The binder covered a largely aromatic surface of UbiE, a bacterial C-methyltransferase of ubiquinone and menaquinone biosynthesis. The patch centred on a helical stretch rich in tryptophan and phenylalanine, bordered by an N-terminal helix and a hydrophobic loop.

Target sequence: MSYLSGRWNDVRTLWHLLASRIEGQTHAERLDSFYSGQAAGYDQFRRKLLHGRCELFESLPVPENGVWVDLGAGTGENAELWGPRLHEFRQVYLVDLCQPLLDVCQQRITDRGWERVSAVCADATQFSLAETEVDLVTFSYSLTMIPDWFQAVNRAWELLRPGGRLAIVDFYVSRKYPADTLRRHNWFQRHFWPTWFAGDNVFLNPDHLPYLLDRFELVSLKECQGSLPFVPLLKVPYYSLIARKPA

Starting binder: MLEDLSNAEFLRLILPRMIALKERGGDDDDDELAVQLIIILREAFEDGRISAEAVALFVAFMFNDDDDDEESEEAYRRLERLINDEDDDDDD

A model of the two together, with the target as the first chain:
Amino acid sequence: MSYLSGRWNDVRTLWHLLASRIEGQTHAERLDSFYSGQAAGYDQFRRKLLHGRCELFESLPVPENGVWVDLGAGTGENAELWGPRLHEFRQVYLVDLCQPLLDVCQQRITDRGWERVSAVCADATQFSLAETEVDLVTFSYSLTMIPDWFQAVNRAWELLRPGGRLAIVDFYVSRKYPADTLRRHNWFQRHFWPTWFAGDNVFLNPDHLPYLLDRFELVSLKECQGSLPFVPLLKVPYYSLIARKPA
Amino acid sequence: MLEDLSNAEFLRLILPRMIALKERGGDDDDDELAVQLIIILREAFEDGRISAEAVALFVAFMFNDDDDDEESEEAYRRLERLINDEDDDDDD
Repeated sequence: MSYLSGRWNDVRTLWHLLASRIEGQTHAERLDSFYSGQAAGYDQFRRKLLHGRCELFESLPVPENGVWVDLGAGTGENAELWGPRLHEFRQVYLVDLCQPLLDVCQQRITDRGWERVSAVCADATQFSLAETEVDLVTFSYSLTMIPDWFQAVNRAWELLRPGGRLAIVDFYVSRKYPADTLRRHNWFQRHFWPTWFAGDNVFLNPDHLPYLLDRFELVSLKECQGSLPFVPLLKVPYYSLIARKPA
Repeated sequence: MLEDLSNAEFLRLILPRMIALKERGGDDDDDELAVQLIIILREAFEDGRISAEAVALFVAFMFNDDDDDEESEEAYRRLERLINDEDDDDDD
């Protein structure tokens, strides 16, 4: 009991930091408050919570001389997941609305000497590149944090060249009556996870996955469960999706 | 009022209601009640009134649709033991 209580207090503290409510806050403003005080613990907690990122990036090809846009890039940590392959891109755009996270992202770019990588402060629903067609767009645990997710997905579709790819890893729940090929979560799961995560401004939406599958051509889909930090009995659903804009 | 309850009192109050919800399955009225009870459960967790283990055991029990499942019954028994142990500690 006392051993487990100590570890639960750590998890509870980190959850509160993610869920802190500040008057008038956007998601970016909440992260500003958190990041200024707790940066190291935040990164560690995120790495233990955000499953499937390494596997997704390992499975993605780098298009020859291609352009990659990461929407909701935060501190730019996802760019590290490419390893040496990051340098095969012609251009990389790490896009986030939260300037303090992008300041960390810019420092990372400078420290790594990433000459073809740009940190861009922009809304994912508005981001555009003049005369540049994008080969790969990613949302890595970011779509559930974008209120107008529908417009963000449509922006990603507009950014992609014909034949370009969208890759997403994120938390989710199923619809009550999903397509036969999709996992069906039971009644309690479909209410528990969205209700629980909404307190952290993470909005698990049962319509994300069906919309993505309707809009794009499916390349691969994995529907998974991941352990929560320090609570191995509790498994949260997430998906990993690679899709393509038709040619 | 619910914020004044001990861990054991809170769990004794909310657990039978969630069990009844599980047994009925979901309809629109049950959906709203479930959301309200989950919010209360999360608030109790954030306030330190219940443990992460209690939440995990409760969720494991509720996620299982099979009434004959040994894992579901074991999660419930472990939750009951956890409630009783916390009640004993609170009495000290």

All structures were modelled, and every effect on binding was predicted from those models rather than measured. Each design was compared with its parent, the best binder up to that point.

## Design 1: S6T+E46F

Binder S6 had no steady target contact, while E46 formed a backbone hydrogen bond to target R12. Predicted affinity was essentially unchanged. T6 stayed off the interface, and F46 lay against target R12 and W15, apparently an even trade. Neither change was kept.

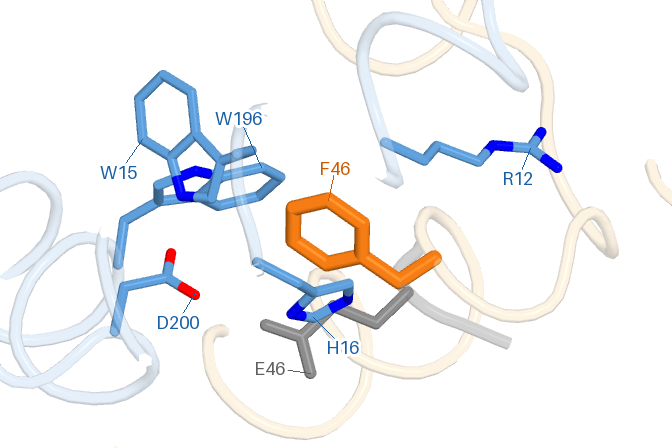
E46F near target R12 and W15, with the old side chain gray, the new one orange and target residues blue. Each close-up shows one of several predicted models, with close polar atoms joined by dashes; the text counts only contacts that most of the models share.

## Design 2: L41I+L57F

Binder L41 rested against target W196, and L57 had no regular partner. The design was a poorer predicted binder. F57 reached target L233, but I41 only grazed W196, suggesting that leucine's shape suited the indole better.

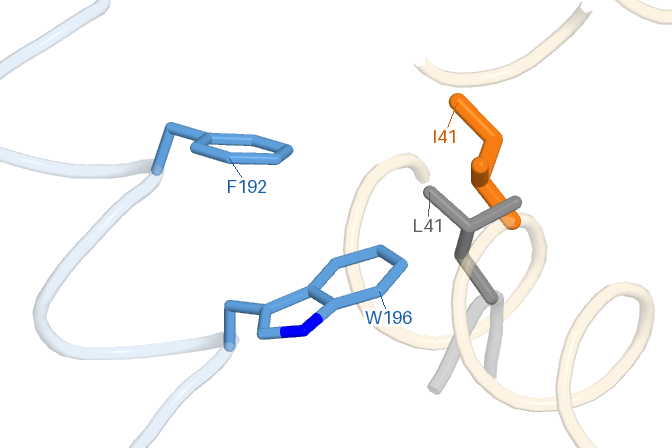
L41I beside target F192 and W196.

## Design 3: I38R+I39Y

Binder I38 sat among target F188, H191, F192 and T195, and I39 touched T195. Predicted affinity fell sharply, and the binder could not be placed reliably. Burying a long, charged arginine among aromatic rings was probably costly, although the tyrosine may have contributed.

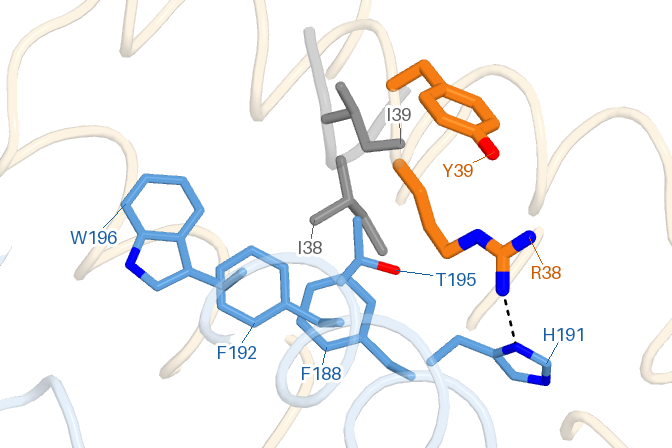
I38R+I39Y with target F188, H191, F192 and T195.

## Design 4: A34F+E46F

Binder A34 touched target W187, and the E46 backbone bonded to R12. This pair was inferior by the score. F46 added target W15, and F34 spread across W187, F188, H191 and F192. However, binder I38 lost F188 and H191, and M18 lost F188, so the new ring may have crowded its neighbours.

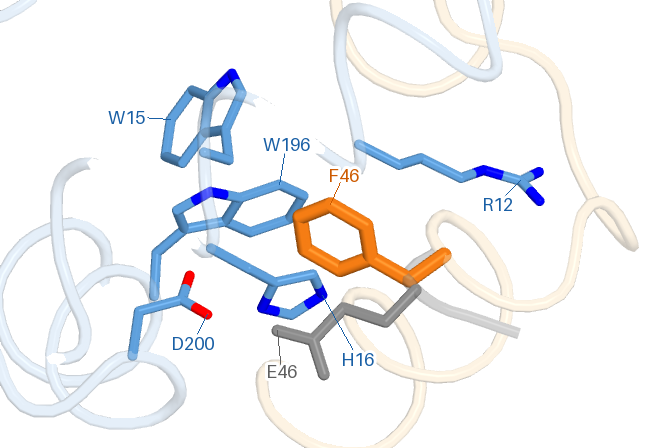
E46F near target R12, W15 and H16.

## Design 5: R42F+E46H

Binder R42 formed a salt bridge with target D200, hydrogen-bonded to the W196 backbone and lay along W196 and G199; E46 bonded to R12. The result was a much poorer predicted binder. The pose shifted, leaving F42 against target V11, L14 and F192, and H46 against L14. Phenylalanine could supply neither polar interaction, which likely removed an anchor.

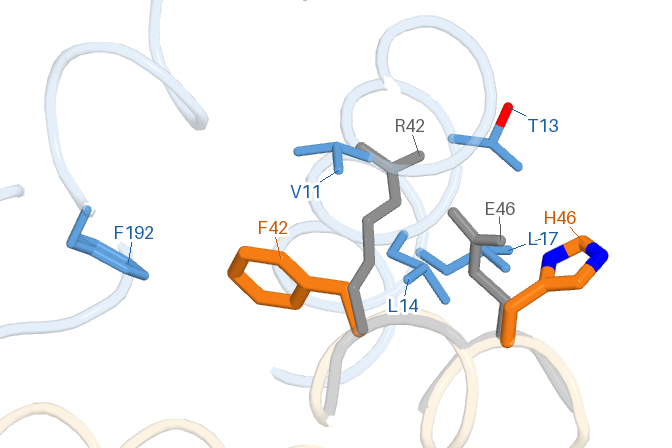
R42F+E46H near target V11, L14 and F192, with the old binder superimposed on the new pose.

## Design 6: M18F+M62A

Both binder methionines contacted target F188. Predicted affinity fell. F18 and A62 still touched that ring, but binder I38 no longer did, so exchanging flexible side chains for a rigid one and a short one perhaps spoiled the fit.

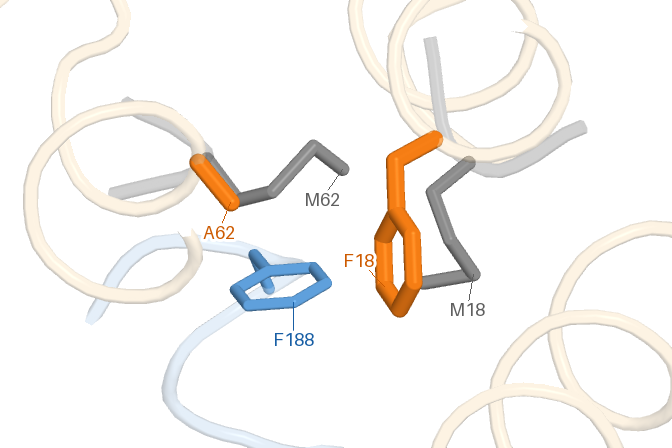
M18F+M62A around target F188.

## Design 7: E46D+A52R

Binder E46 bonded to target R12, while A52 just brushed V231. The design was level with its parent by the score and was not kept. R52 lay against target F230 and V231 and hydrogen-bonded to the F230 backbone, possibly offsetting D46's loss of steady contact.

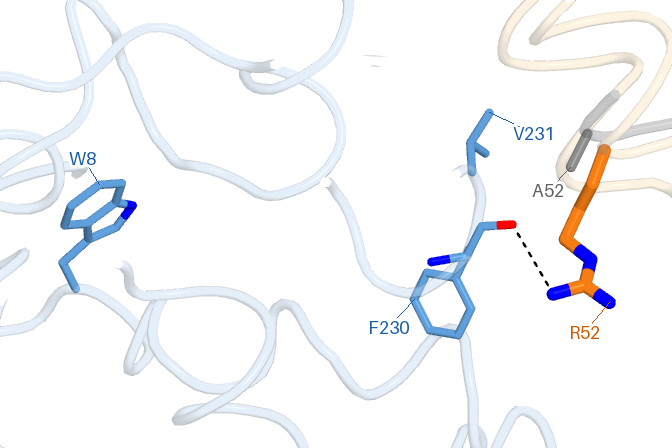
A52R with target W8, F230 and V231.

## Design 8: D27N+D30T

Binder D27, in a loop, had no steady contact, and D30, early in helix 2, skimmed target W187. Predicted affinity rose, and this design became the parent. N27 remained free, while T30 settled against W187. Binder A34 gained F188 and V35 gained H191, although M18 lost F188 and D31 lost its hydrogen bond to W187. Less negative charge near the indole may have helped, but neither change was tested alone.

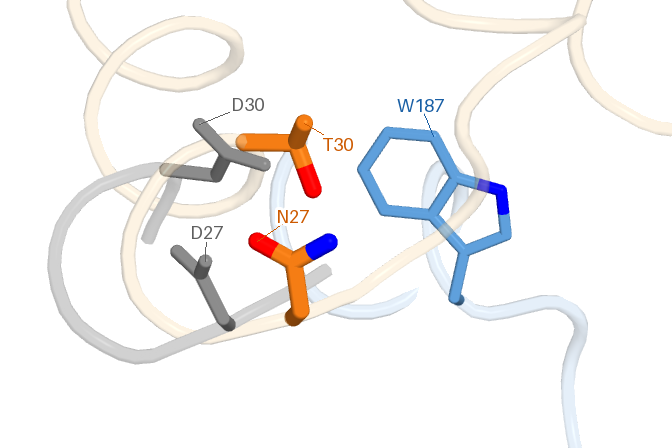
D27N+D30T near target W187.

## Design 9: E46F+S72D

In the new parent, binder E46 formed a salt bridge with target R12; S72 lay off the interface. This was a poorer predicted binder. F46 met R12, W15 and W196, D72 found no partner, and the pose moved, separating binder V35 from H191. Since E46F was tolerated in the first design, it was not clearly responsible.

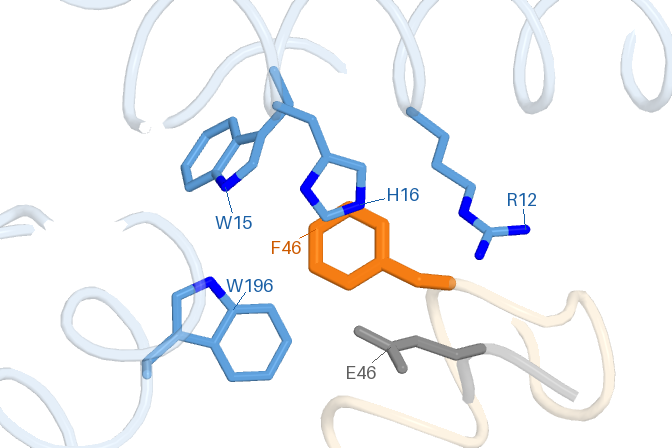
E46F with target R12, W15 and W196.

## Design 10: V35R+E46F

Binder V35 touched target H191, and E46 was paired with R12. Predicted affinity held steady, and the parent stayed. R35 hydrogen-bonded to H191, and F46 again met R12, W15 and W196. These gains may have merely balanced the lost salt bridge.

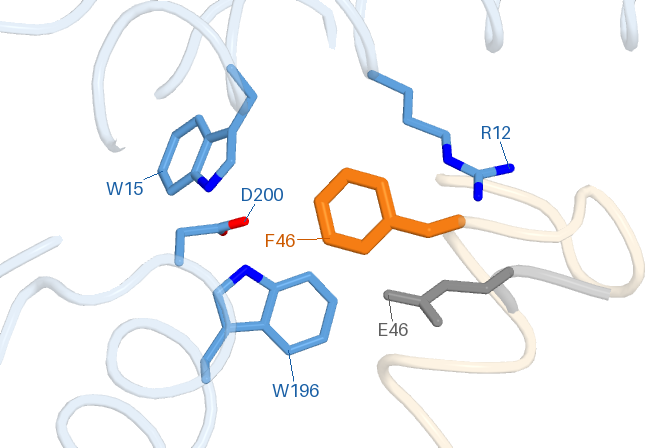
E46F beside target R12, W15, W196 and D200.

## Design 11: A34F+A52G

Binder A34 contacted target W187 and F188, and A52 contacted W8. The design was far inferior by the score. F34 added H191, but binder V35 lost that residue and I38 lost both it and F188. G52 gave up W8 and only brushed V231. Crowding probably contributed, and glycine may also have loosened helix 3.

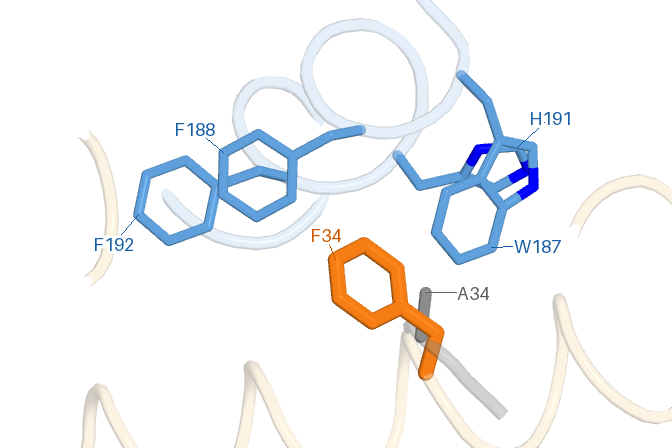
A34F among target W187, F188, H191 and F192.

## Design 12: A34F+D47E

Binder A34 lay against target W187 and F188, whereas D47 had no steady partner. Predicted affinity fell steeply. The pose shifted, and E47 scarcely reached target R21. F34 again took H191 while I38 lost F188 and H191, suggesting that the two bulky binder residues competed for space.

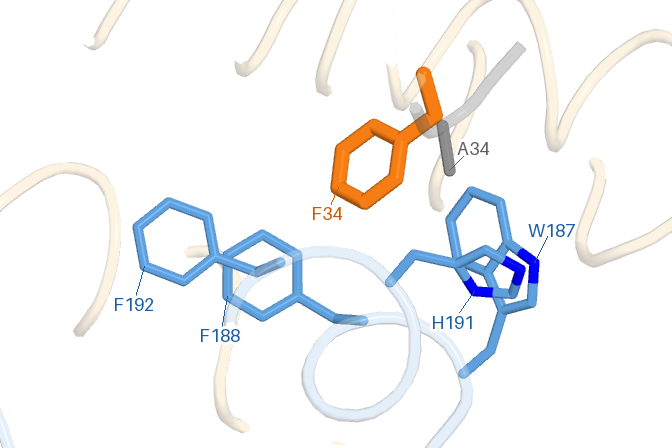
A34F facing target W187, F188 and H191.

## Design 13: V35F+R42Y

Binder V35 touched target H191, and R42 bridged W196 and D200. A much poorer predicted binder resulted, with no trustworthy placement. Tyrosine could not replace the salt bridge, a likely cause, though added bulk at 35 could also have interfered.

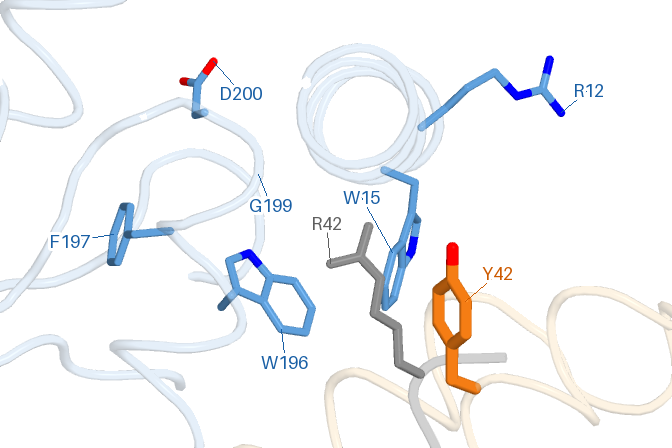
R42Y near target W196, G199 and D200.

## Design 14: V35L+E53K

Binder V35 contacted target H191, and E53 glanced off L4. By the score, the design was greatly inferior. L35 moved to target T195, which binder I39 lost, and K53 made no steady contact. These modest rearrangements did not explain so large a fall.

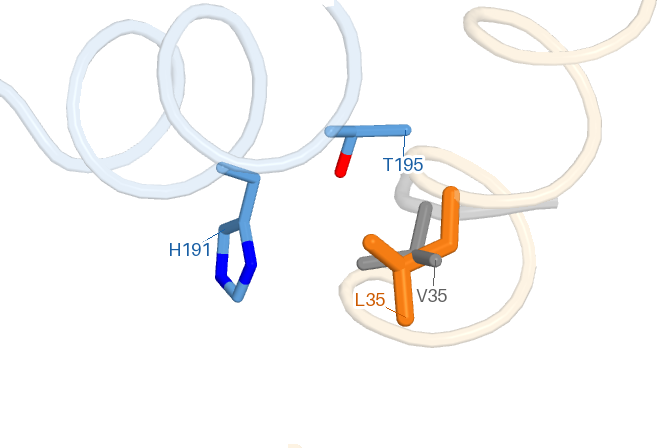
V35L between target H191 and T195.

## Design 15: G26Y+I38V

Binder G26, in a loop, lay at the edge of target W187, and I38 contacted F188, H191, F192 and T195. Predicted affinity fell markedly. Y26 leaned on W187, but V38 retained only F192 and T195, while A34 lost F188 and V35 lost H191. Shortening residue 38 probably left space unfilled, and replacing glycine may have strained the loop.

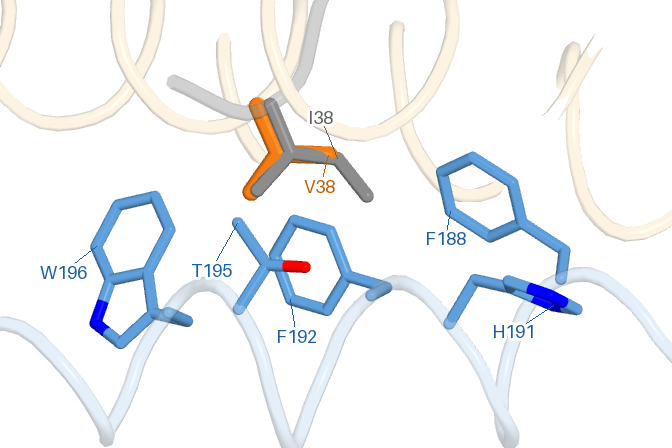
I38V with target F188, H191, F192 and T195.

## Design 16: R42Q+M62V

Binder R42 engaged target W196, G199 and D200, and M62 touched F188. This was a far poorer predicted binder, and its position was uncertain. Glutamine can donate hydrogen bonds but lacks arginine's reach and charge, which again implicated the D200 salt bridge, though M62V could share the blame.

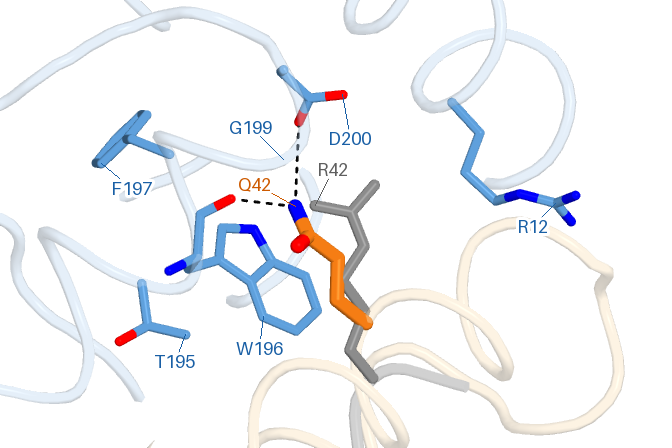
R42Q near target W196, G199 and D200.

## Design 17: A34F+I38T

Binder A34 touched target W187 and F188, one helical turn from I38, which contacted F188, H191, F192 and T195. The pair was superior by the score and was kept. F34 covered W187, F188, H191 and F192, while T38 retained F192 and T195. Binder K22 and D31 gained contacts with W187, although F63 lost F188 and F192, and F45 lost W8. The smaller threonine likely made room for the ring, which in turn filled the vacated space.

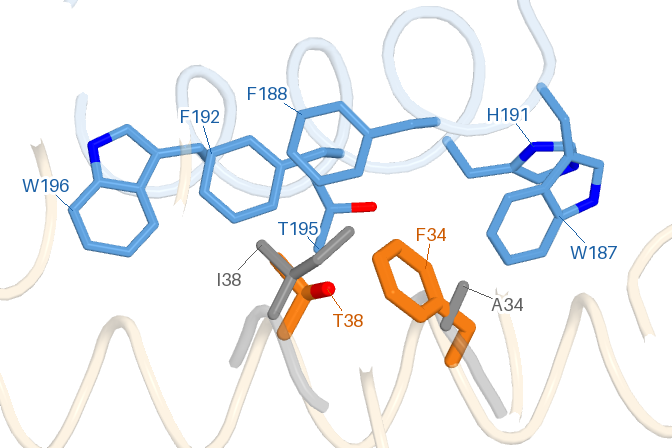
A34F+I38T with target W187, F188, H191, F192 and T195.

## The resulting binder

The best design carried D27N+D30T+A34F+I38T. It was a far better predicted binder than the starting sequence, with a confidently modelled interface.

Final binder: MLEDLSNAEFLRLILPRMIALKERGGNDDTDELFVQLTIILREAFEDGRISAEAVALFVAFMFNDDDDDEESEEAYRRLERLINDEDDDDDD

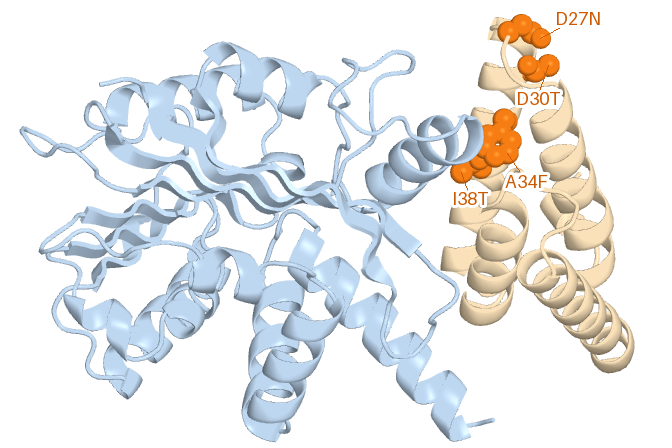
The final complex, with the target pale blue, the binder pale orange and the changed side chains as orange spheres.

## What the target asked of a binder

The predictions favored close coverage of the target's aromatic stretch, chiefly by binder helix 2. Phenylalanine at 34 with a small threonine at 38 served best; designs with F34 beside I38, or with a shortened residue 38 beside A34, all fared worse. Neutral residues at 27 and 30 were favored as a pair.

Arginine at 42 appeared to be the polar anchor to target W196 and D200. Every design replacing it lost heavily, though each carried a second change. In the final model, hydrophobic binder residues L41, F45 and V55 surrounded W196, while V59 and M62 covered F188. At the rim, binder D31 hydrogen-bonded to W187 and H191, and D65 to N186.

Extra contacts at positions 46 and 52 brought no clear predicted gain. The predictions argued against putting charge at 38, losing it at 42, shortening the side chains at 52 or 62, and adding bulk without making room for it.